Nanobody contacts with a glyoxalase superfamily protein

The nanobody covered a beta strand, its flanking loops and a neighbouring helical patch on a Glyoxalase/Bleomycin resistance protein/Dioxygenase superfamily protein from Piscibacillus halophilus. This surface mixed hydrophobic and charged side chains with exposed backbone. Every structure and binding outcome here came from computation, and none from experiment.

Target sequence: MSEKFIERIDAVFLPVNDLEKSLQWYQETFNFEIVWRNERMVGLLIVPNVGFHLVEVPDWKPDNRYTPINFAVKNADDVREILINQGVKVSEWRQGQPKRFDFWDLSGNAISLIEL

Starting nanobody: DVQLVESGGGLVQAGGSLRVSCAASGRTSSISDVGWFRQAPGKEREFVAAIGWSGSFTYYADSVKGRFTISRDSAKNTVYLQMNSLKPEDTAVYYCAAVPKGSTYYIDRPEDYNYWGQGTQVTVSS

This is the structural model for those sequences.
């Protein structure tokens, strides 16, 4: 019987156009914990052991034909209103379940936000 | 080699202000980000603030947010820590520290910083 030796997805690495501006944006919008950095990257934690790291890629142009990252929240209505009030670009509600919408960061990356 | 020298420490009354400086000399092109740490008697060295090589990234410990401001003058190879609204709890030896270019480091871990100054004493009287 094969053993499970992958413990978790440790982190995602998201390309951004401007590391310092994107870091400030994510800090102001989501208040993720900053833990490490180098010249081209910054390490953020969403919660303990869940990394959401930014990587500076000059001239990054996201291909948003699919949104491979989902942020899960307990109340999507409340979070959507918070994002709108902060000036974040958000989509209309997507059809179907789970209840969800997309938002866009400063680099144009689309991320889906879903209700648990 | 790189040498870091702190200056500007001293005695100040609670509610007062003080600016400490960290001057870098030697192979200064080999260092990147700079952090400030502090150590009170009988306590572990704790993180205070950090600044990126360009000066645009700044990060602060919760205990000093809104009171301390870190800044950098690249032409003078000097990092400053402006400390306002000082409290007796801020009394400590303040150390500047730096990381080499190309290194990955945890911002609040002293062991990840490769270069250290000798420290400057800040004493806040009540």
């Amino acid at each position: 019987m094969s053993e499970k030796f992958i413990e978790r997805i440790d982190a995602v690495f998201l390309p951004v156009n401007d590391l310092e501006k994107s870091l400030q944006w994510y800090q102001e919008t989501f208040n993720f914990e900053i833990v490490w950095r180098n010249e081209r990257m910054v390490g953020l934690l969403i919660v303990p052991n869940v990394g959401f790291h930014l990587v500076e890629v000059p001239d990054w142009k996201p291909d948003n034909r699919y949104t491979p990252i989902n942020f899960a929240v307990k109340n999507a209505d409340d979070v959507r209103e918070i994002l709108i009030n902060q000036g974040v670009k958000v989509s209309e509600w997507r059809q179907g379940q789970p209840k969800r919408f997309d938002f866009w960061d400063l680099s144009g990356n689309a991320i889906s936000l879903i209700e648990l | 080699d790189v040498q870091l020298v702190e200056s500007g420490g001293g005695l100040v009354q609670a509610g007062g202000s003080l600016r400490v400086s960290c001057a870098a000399s030697g192979r200064t092109s080999s260092i990147s980000d700079v952090g400030w740490f502090r150590q009170a008697p009988g306590k572990e060295r704790e993180f205070v603030a950090a600044i990126g090589w360009s000066g645009s990234f700044t990060y602060y410990a919760d205990s000093v947010k809104g009171r301390f401001t870190i800044s950098r003058d690249s032409a003078k190879n000097t990092v400053y820590l402006q400390m306002n609204s000082l409290k007796p709890e801020d009394t400590a030896v303040y150390y500047c520290a730096a990381v080499p270019k190309g290194s990955t480091y945890y911002i609040d871990r002293p062991e990840d910083y490769n270069y250290w100054g000798q420290g400057t004493q800040v004493t806040v009287s009540s």

Residues were numbered sequentially along each chain, without an antibody numbering scheme. The target strand ran from Glu33 to Asn38, and the binder's CDR3 paired with it backbone to backbone. Each mutant was made from and compared with the reference, the best design up to that point.

The first mutant was I107L/D108K, in CDR3. The binder's Ile107 had rested on target Ile34 and Arg37 and shared a backbone hydrogen bond with Val35, while Asp108 had no lasting contact. The pair was predicted to boost binding greatly and became the reference. Leu107 kept those contacts and added target Trp36, and Lys108 formed a salt bridge with target Glu33. Closer hydrophobic fit and complementary charge were both plausible causes, but their shares could not be separated.

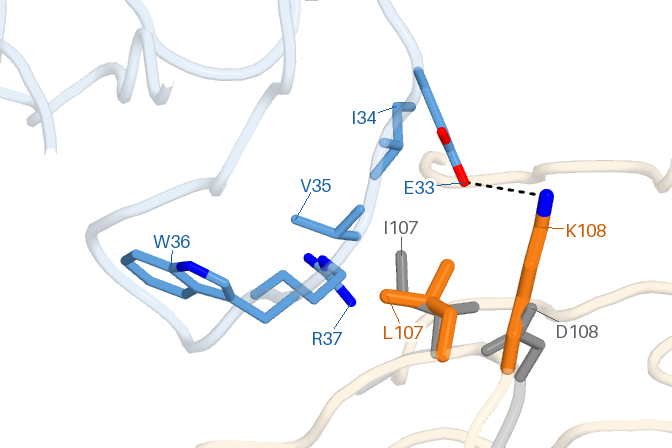
I107L/D108K beside target Glu33 to Arg37, with old side chains gray, new ones orange and target residues blue. Throughout, dashed lines are the polar contacts of just the one model drawn; the discussion ignores those that don't recur across predictions.

Y59V replaced a CDR2 tyrosine that lay against target Ile34 and hydrogen-bonded to its backbone. It was predicted to diminish binding. Valine still touched Ile34, but the hydrogen bond was gone, suggesting that the tyrosine's reach and hydroxyl mattered.

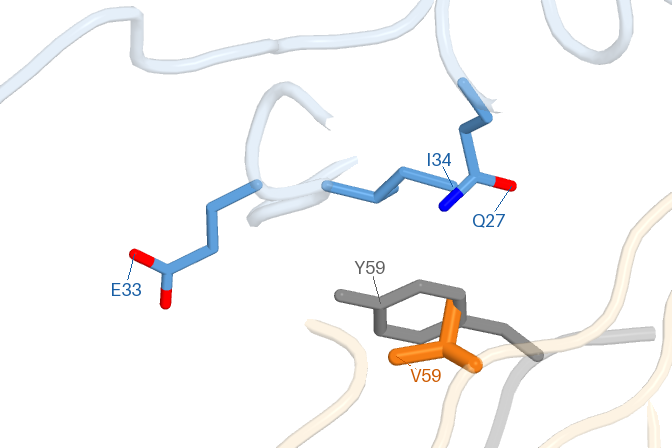
Y59V with target Gln27, Glu33 and Ile34.

Y59M put methionine in place of the same tyrosine, the partner of Ile34's side chain and backbone. Predicted binding again diminished. Met59 retained only the packing, while binder Ser56 settled against target Glu20. A longer nonpolar side chain apparently could not make up for the missing hydroxyl either.

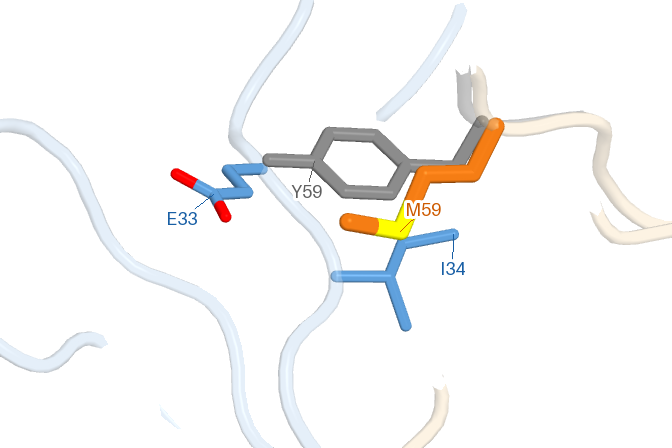
Y59M near target Glu33 and Ile34, with the old binder laid onto the new pose.

In S56A/S103F, binder Ser56 had only grazed target Glu20, and Ser103 had been similarly marginal to Arg37 and Asn38. Together the replacements were predicted to diminish binding. Ala56 leaned on Glu20, whereas the ring of Phe103 found almost nothing to touch. An exposed hydrophobic group may have been a cost, but the contacts gave no clear explanation.

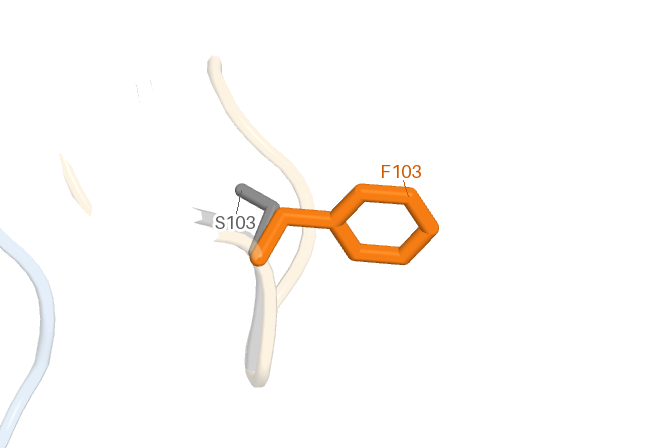
S103F, with no target residue close enough to be drawn.

Y59V/T104N altered both the tyrosine at target Ile34 and a CDR3 threonine that hydrogen-bonded to target Asn38. The prediction was for sharply diminished binding. Val59 and Asn104 touched their partners without hydrogen bonding. Elsewhere, binder Ser56 met Glu20 and the Thr58 backbone bonded to Gln27. Since this mutant fared worse than Y59V alone, the polar losses probably compounded.

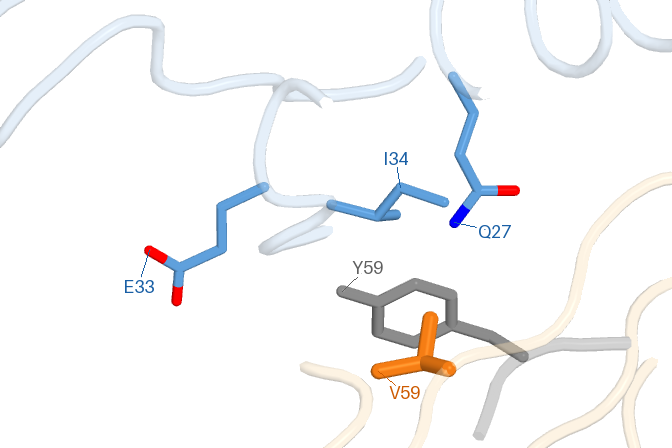
Y59V from the Y59V/T104N mutant, with target Gln27, Glu33 and Ile34.

T104N was then tried alone, removing the threonine bonded to target Asn38. This was predicted to diminish binding. Asn104 lay against Asn38 without the bond, although framework Lys65 gained one to target Asn31. Asparagine is polar too, so the position seemed to depend on the placement of threonine's hydroxyl.

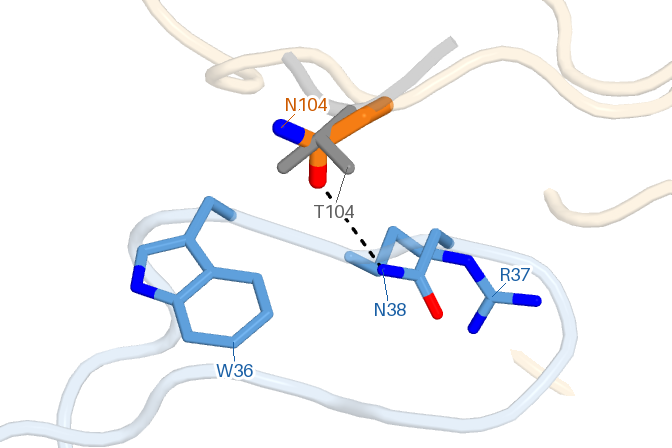
T104N beside target Trp36, Arg37 and Asn38.

F57E/T104V replaced CDR2 Phe57, which rested on target Leu23 and Arg37, along with Thr104, the partner of Asn38. Binding was predicted to diminish severely. No reliable pose emerged, so new contacts could not be assigned. Glutamate would suit the nonpolar Leu23 poorly and valine lacks a hydroxyl, so either could have contributed.

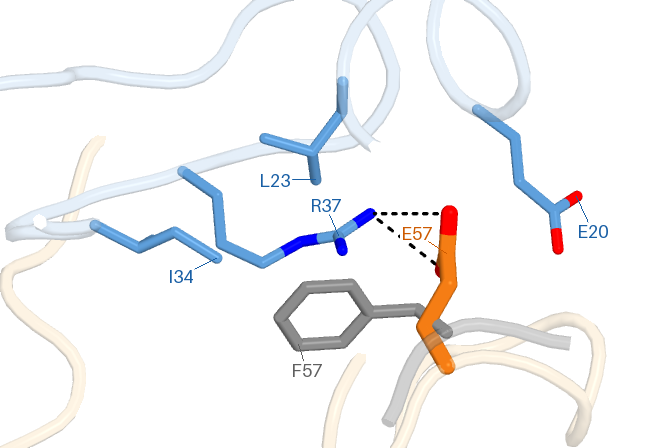
F57E with target Glu20, Leu23, Ile34 and Arg37.

Next came D33T/Y106G. The binder's Asp33, in CDR1, had formed a salt bridge with target Arg37, and Tyr106 had covered target Val35 and Trp36. This mutant's predicted binding diminished. Thr33 made no stable contact, Gly106 scarcely reached the target, and Leu107 lost Trp36, although Ser56 gained Glu20. Both the lost charge pair and the lost aromatic cover were likely costs.

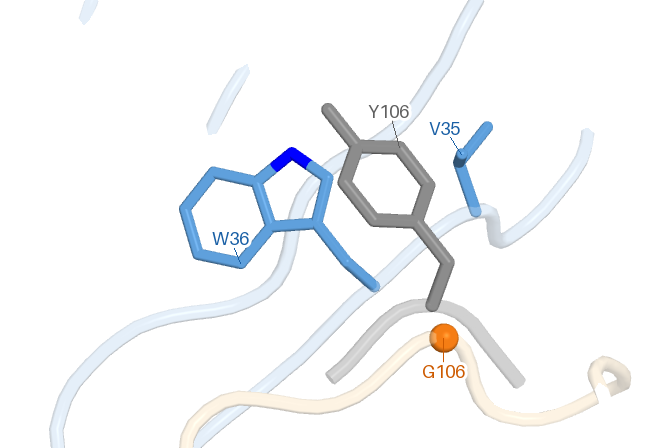
Y106G beside target Val35 and Trp36.

S56P changed the CDR2 serine that just brushed target Glu20. Proline was predicted to boost binding, and this mutant became the reference. Pro56 sat against Glu20, but serine and alanine had done so in unsuccessful mutants. The benefit may therefore have come from proline restricting the loop's backbone, which the contacts could not establish.

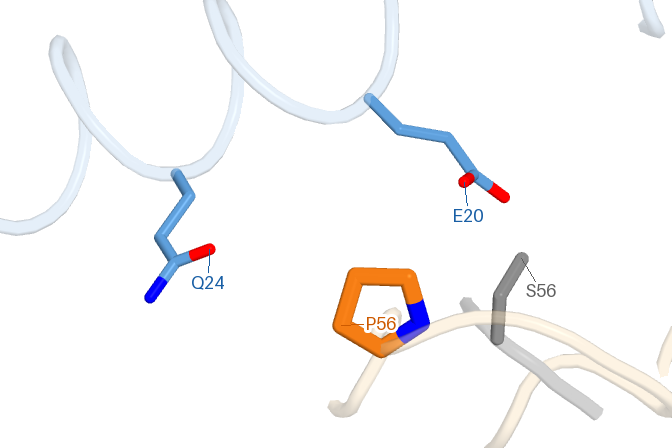
S56P with target Glu20 and Gln24.

D33N exchanged the binder aspartate paired with target Arg37 for its neutral amide. The replacement was predicted to diminish binding. Asn33 hardly touched Arg37, and new contacts from binder Ser32 to Glu39 and Phe57 to Ile34 did not compensate. Because the shape changed little, negative charge was probably what mattered, consistent with the mutant carrying Thr33.

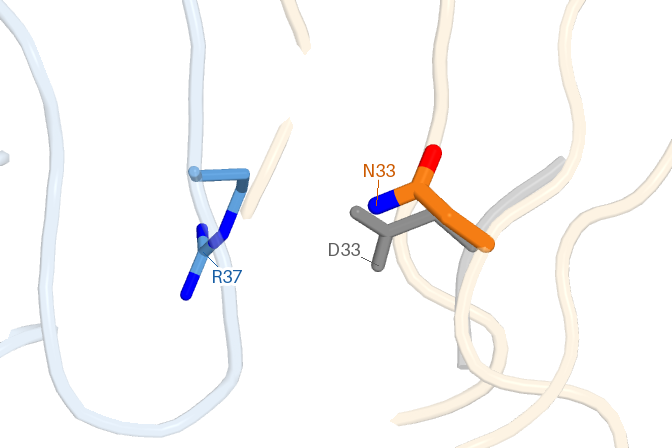
D33N beside target Arg37.

S32Y enlarged a CDR1 serine that had only slight contact with target Glu39. A boost in binding was predicted, and the tyrosine joined the reference. Tyr32 lay across target Arg37, Asn38 and Glu39, hydrogen-bonding to Arg37 and to the Asn38 backbone. Its ring and hydroxyl apparently engaged a polar surface that serine was too short to use.

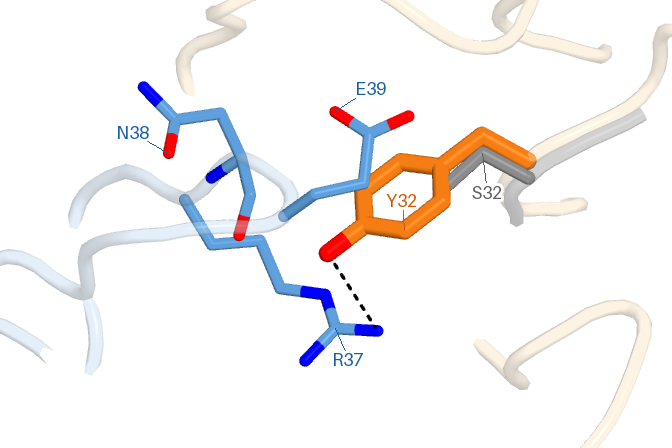
S32Y with target Arg37, Asn38 and Glu39.

Y32R/K108W replaced that tyrosine spanning target Arg37 to Glu39, together with the lysine paired with Glu33. Predicted binding diminished steeply. Arg32 retained the Asn38 backbone bond and gained a salt bridge with Glu39, but brought positive charge close to Arg37. Trp108 rested on Val35, leaving Glu33 without its partner. Repulsion and the lost lysine bridge may together have outweighed the new contacts.

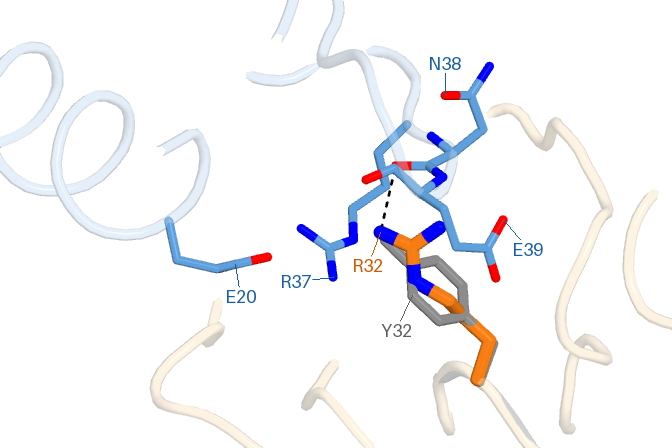
Y32R with target Glu20, Arg37, Asn38 and Glu39.

F57L/Y59H changed the CDR2 rings that met target Leu23 and Arg37, in the case of Phe57, and Ile34, in the case of Tyr59. The combination was predicted to diminish binding. Leu57 kept Arg37 but lost Leu23, and His59 touched Ile34 without bonding to its backbone. Both side chains may have been too short, though neither was tested alone.

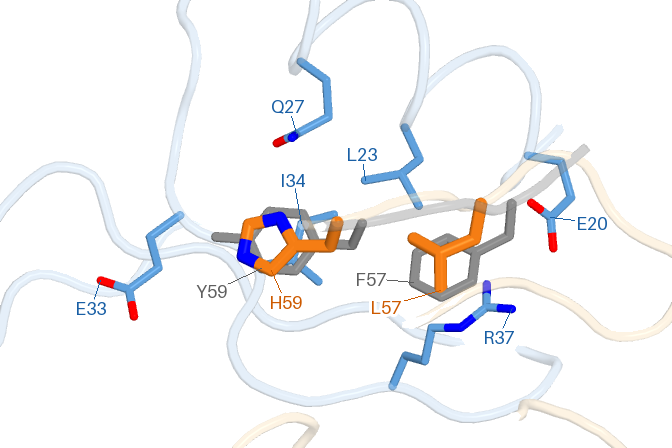
F57L/Y59H with target Leu23, Ile34, Arg37 and nearby residues.

F57W placed a larger ring where phenylalanine met target Leu23 and Arg37. It was predicted to diminish binding. Trp57 kept these partners and added Ile34, but binder Tyr59 lost its hydrogen bond to the Ile34 backbone. The extra bulk probably disturbed its neighbour, showing how a gained contact can cost a more useful one.

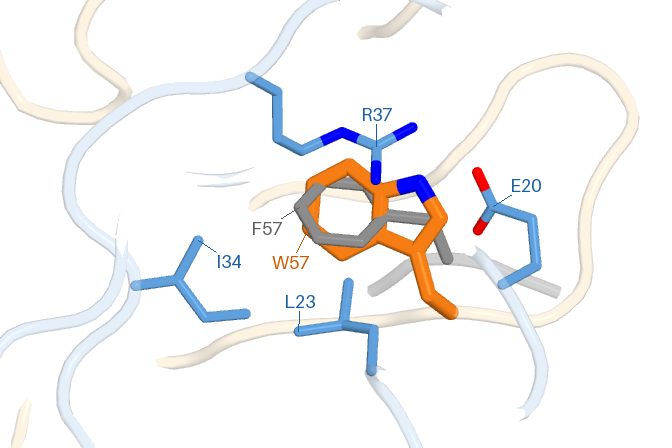
F57W with target Glu20, Leu23, Ile34 and Arg37.

In T104P/L107M, binder Thr104 had touched target Trp36 and bonded to Asn38, while Leu107 had contacted Ile34, Trp36 and Arg37 and paired with the Val35 backbone. Diminished binding was the prediction. Pro104 touched the same partners without the hydrogen bond, although the binder's Gly102 backbone gained one to Asn38. Met107 kept the backbone pairing but traded Trp36 for packing on Val35. The missing hydroxyl fitted the earlier results at 104, leaving methionine's effect uncertain.

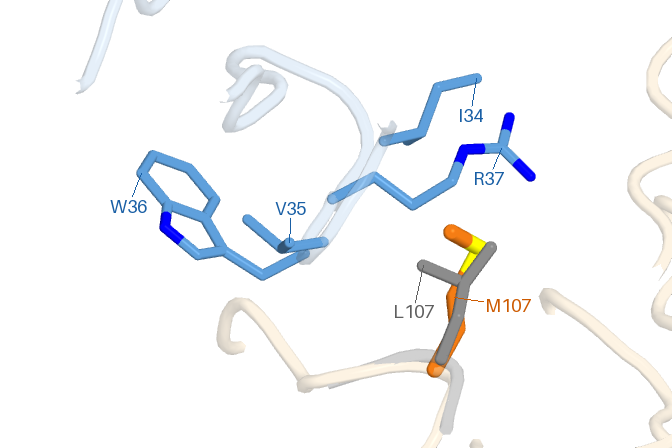
L107M beside target Ile34, Val35, Trp36 and Arg37.

Y105W/L107F replaced binder Tyr105, which lay on target Arg37 and paired with its backbone, and Leu107, which paired with Val35 amid Ile34, Trp36 and Arg37. These replacements were predicted to diminish binding greatly. Trp105 preserved its contacts, but Phe107 lost Arg37 and the Val35 pairing. Binder Tyr32 also lost Arg37 and its bond to the Asn38 backbone, while Lys108 gained a bond to the Ile34 backbone. The larger rings together seemed to distort the fit along the strand.

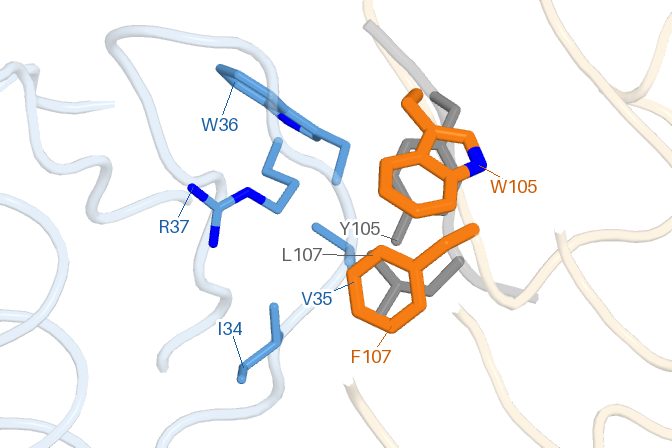
Y105W/L107F beside target Ile34, Val35, Trp36 and Arg37.

The best design overall carried S32Y/S56P/I107L/D108K. Its interface was modelled with confidence, and it was predicted to bind far better than the starting nanobody.

Final nanobody: DVQLVESGGGLVQAGGSLRVSCAASGRTSSIYDVGWFRQAPGKEREFVAAIGWSGPFTYYADSVKGRFTISRDSAKNTVYLQMNSLKPEDTAVYYCAAVPKGSTYYLKRPEDYNYWGQGTQVTVSS

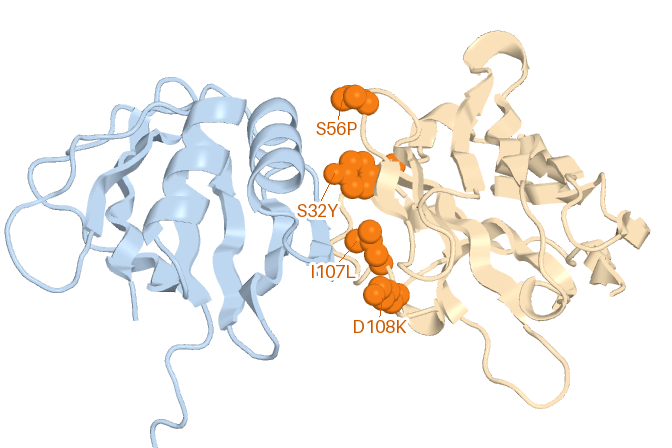
The whole final complex, with the target pale blue, the binder pale orange and side chains differing from the start as orange spheres.

The predictions favored a binder that paired its backbone with target Val35 and Arg37 through positions 107 and 105, with leucine at 107 and tyrosines at 105 and 106 covering the strand. They favored opposite charges for the strand's charged residues, with Asp33 facing target Arg37 and Lys108 facing target Glu33. Well-placed hydroxyls were preferred on binder Tyr32 near Arg37 and Asn38, Tyr59 at the Ile34 backbone, and Thr104 at Asn38. Phenylalanine suited position 57 against target Leu23, and proline suited 56. The predictions argued against removing those hydroxyls or neutralizing the binder's Asp33, and against extra bulk at 57. With less certainty, since the replacements came in pairs, they also disfavored positive charge beside target Arg37 and larger rings along the paired strand.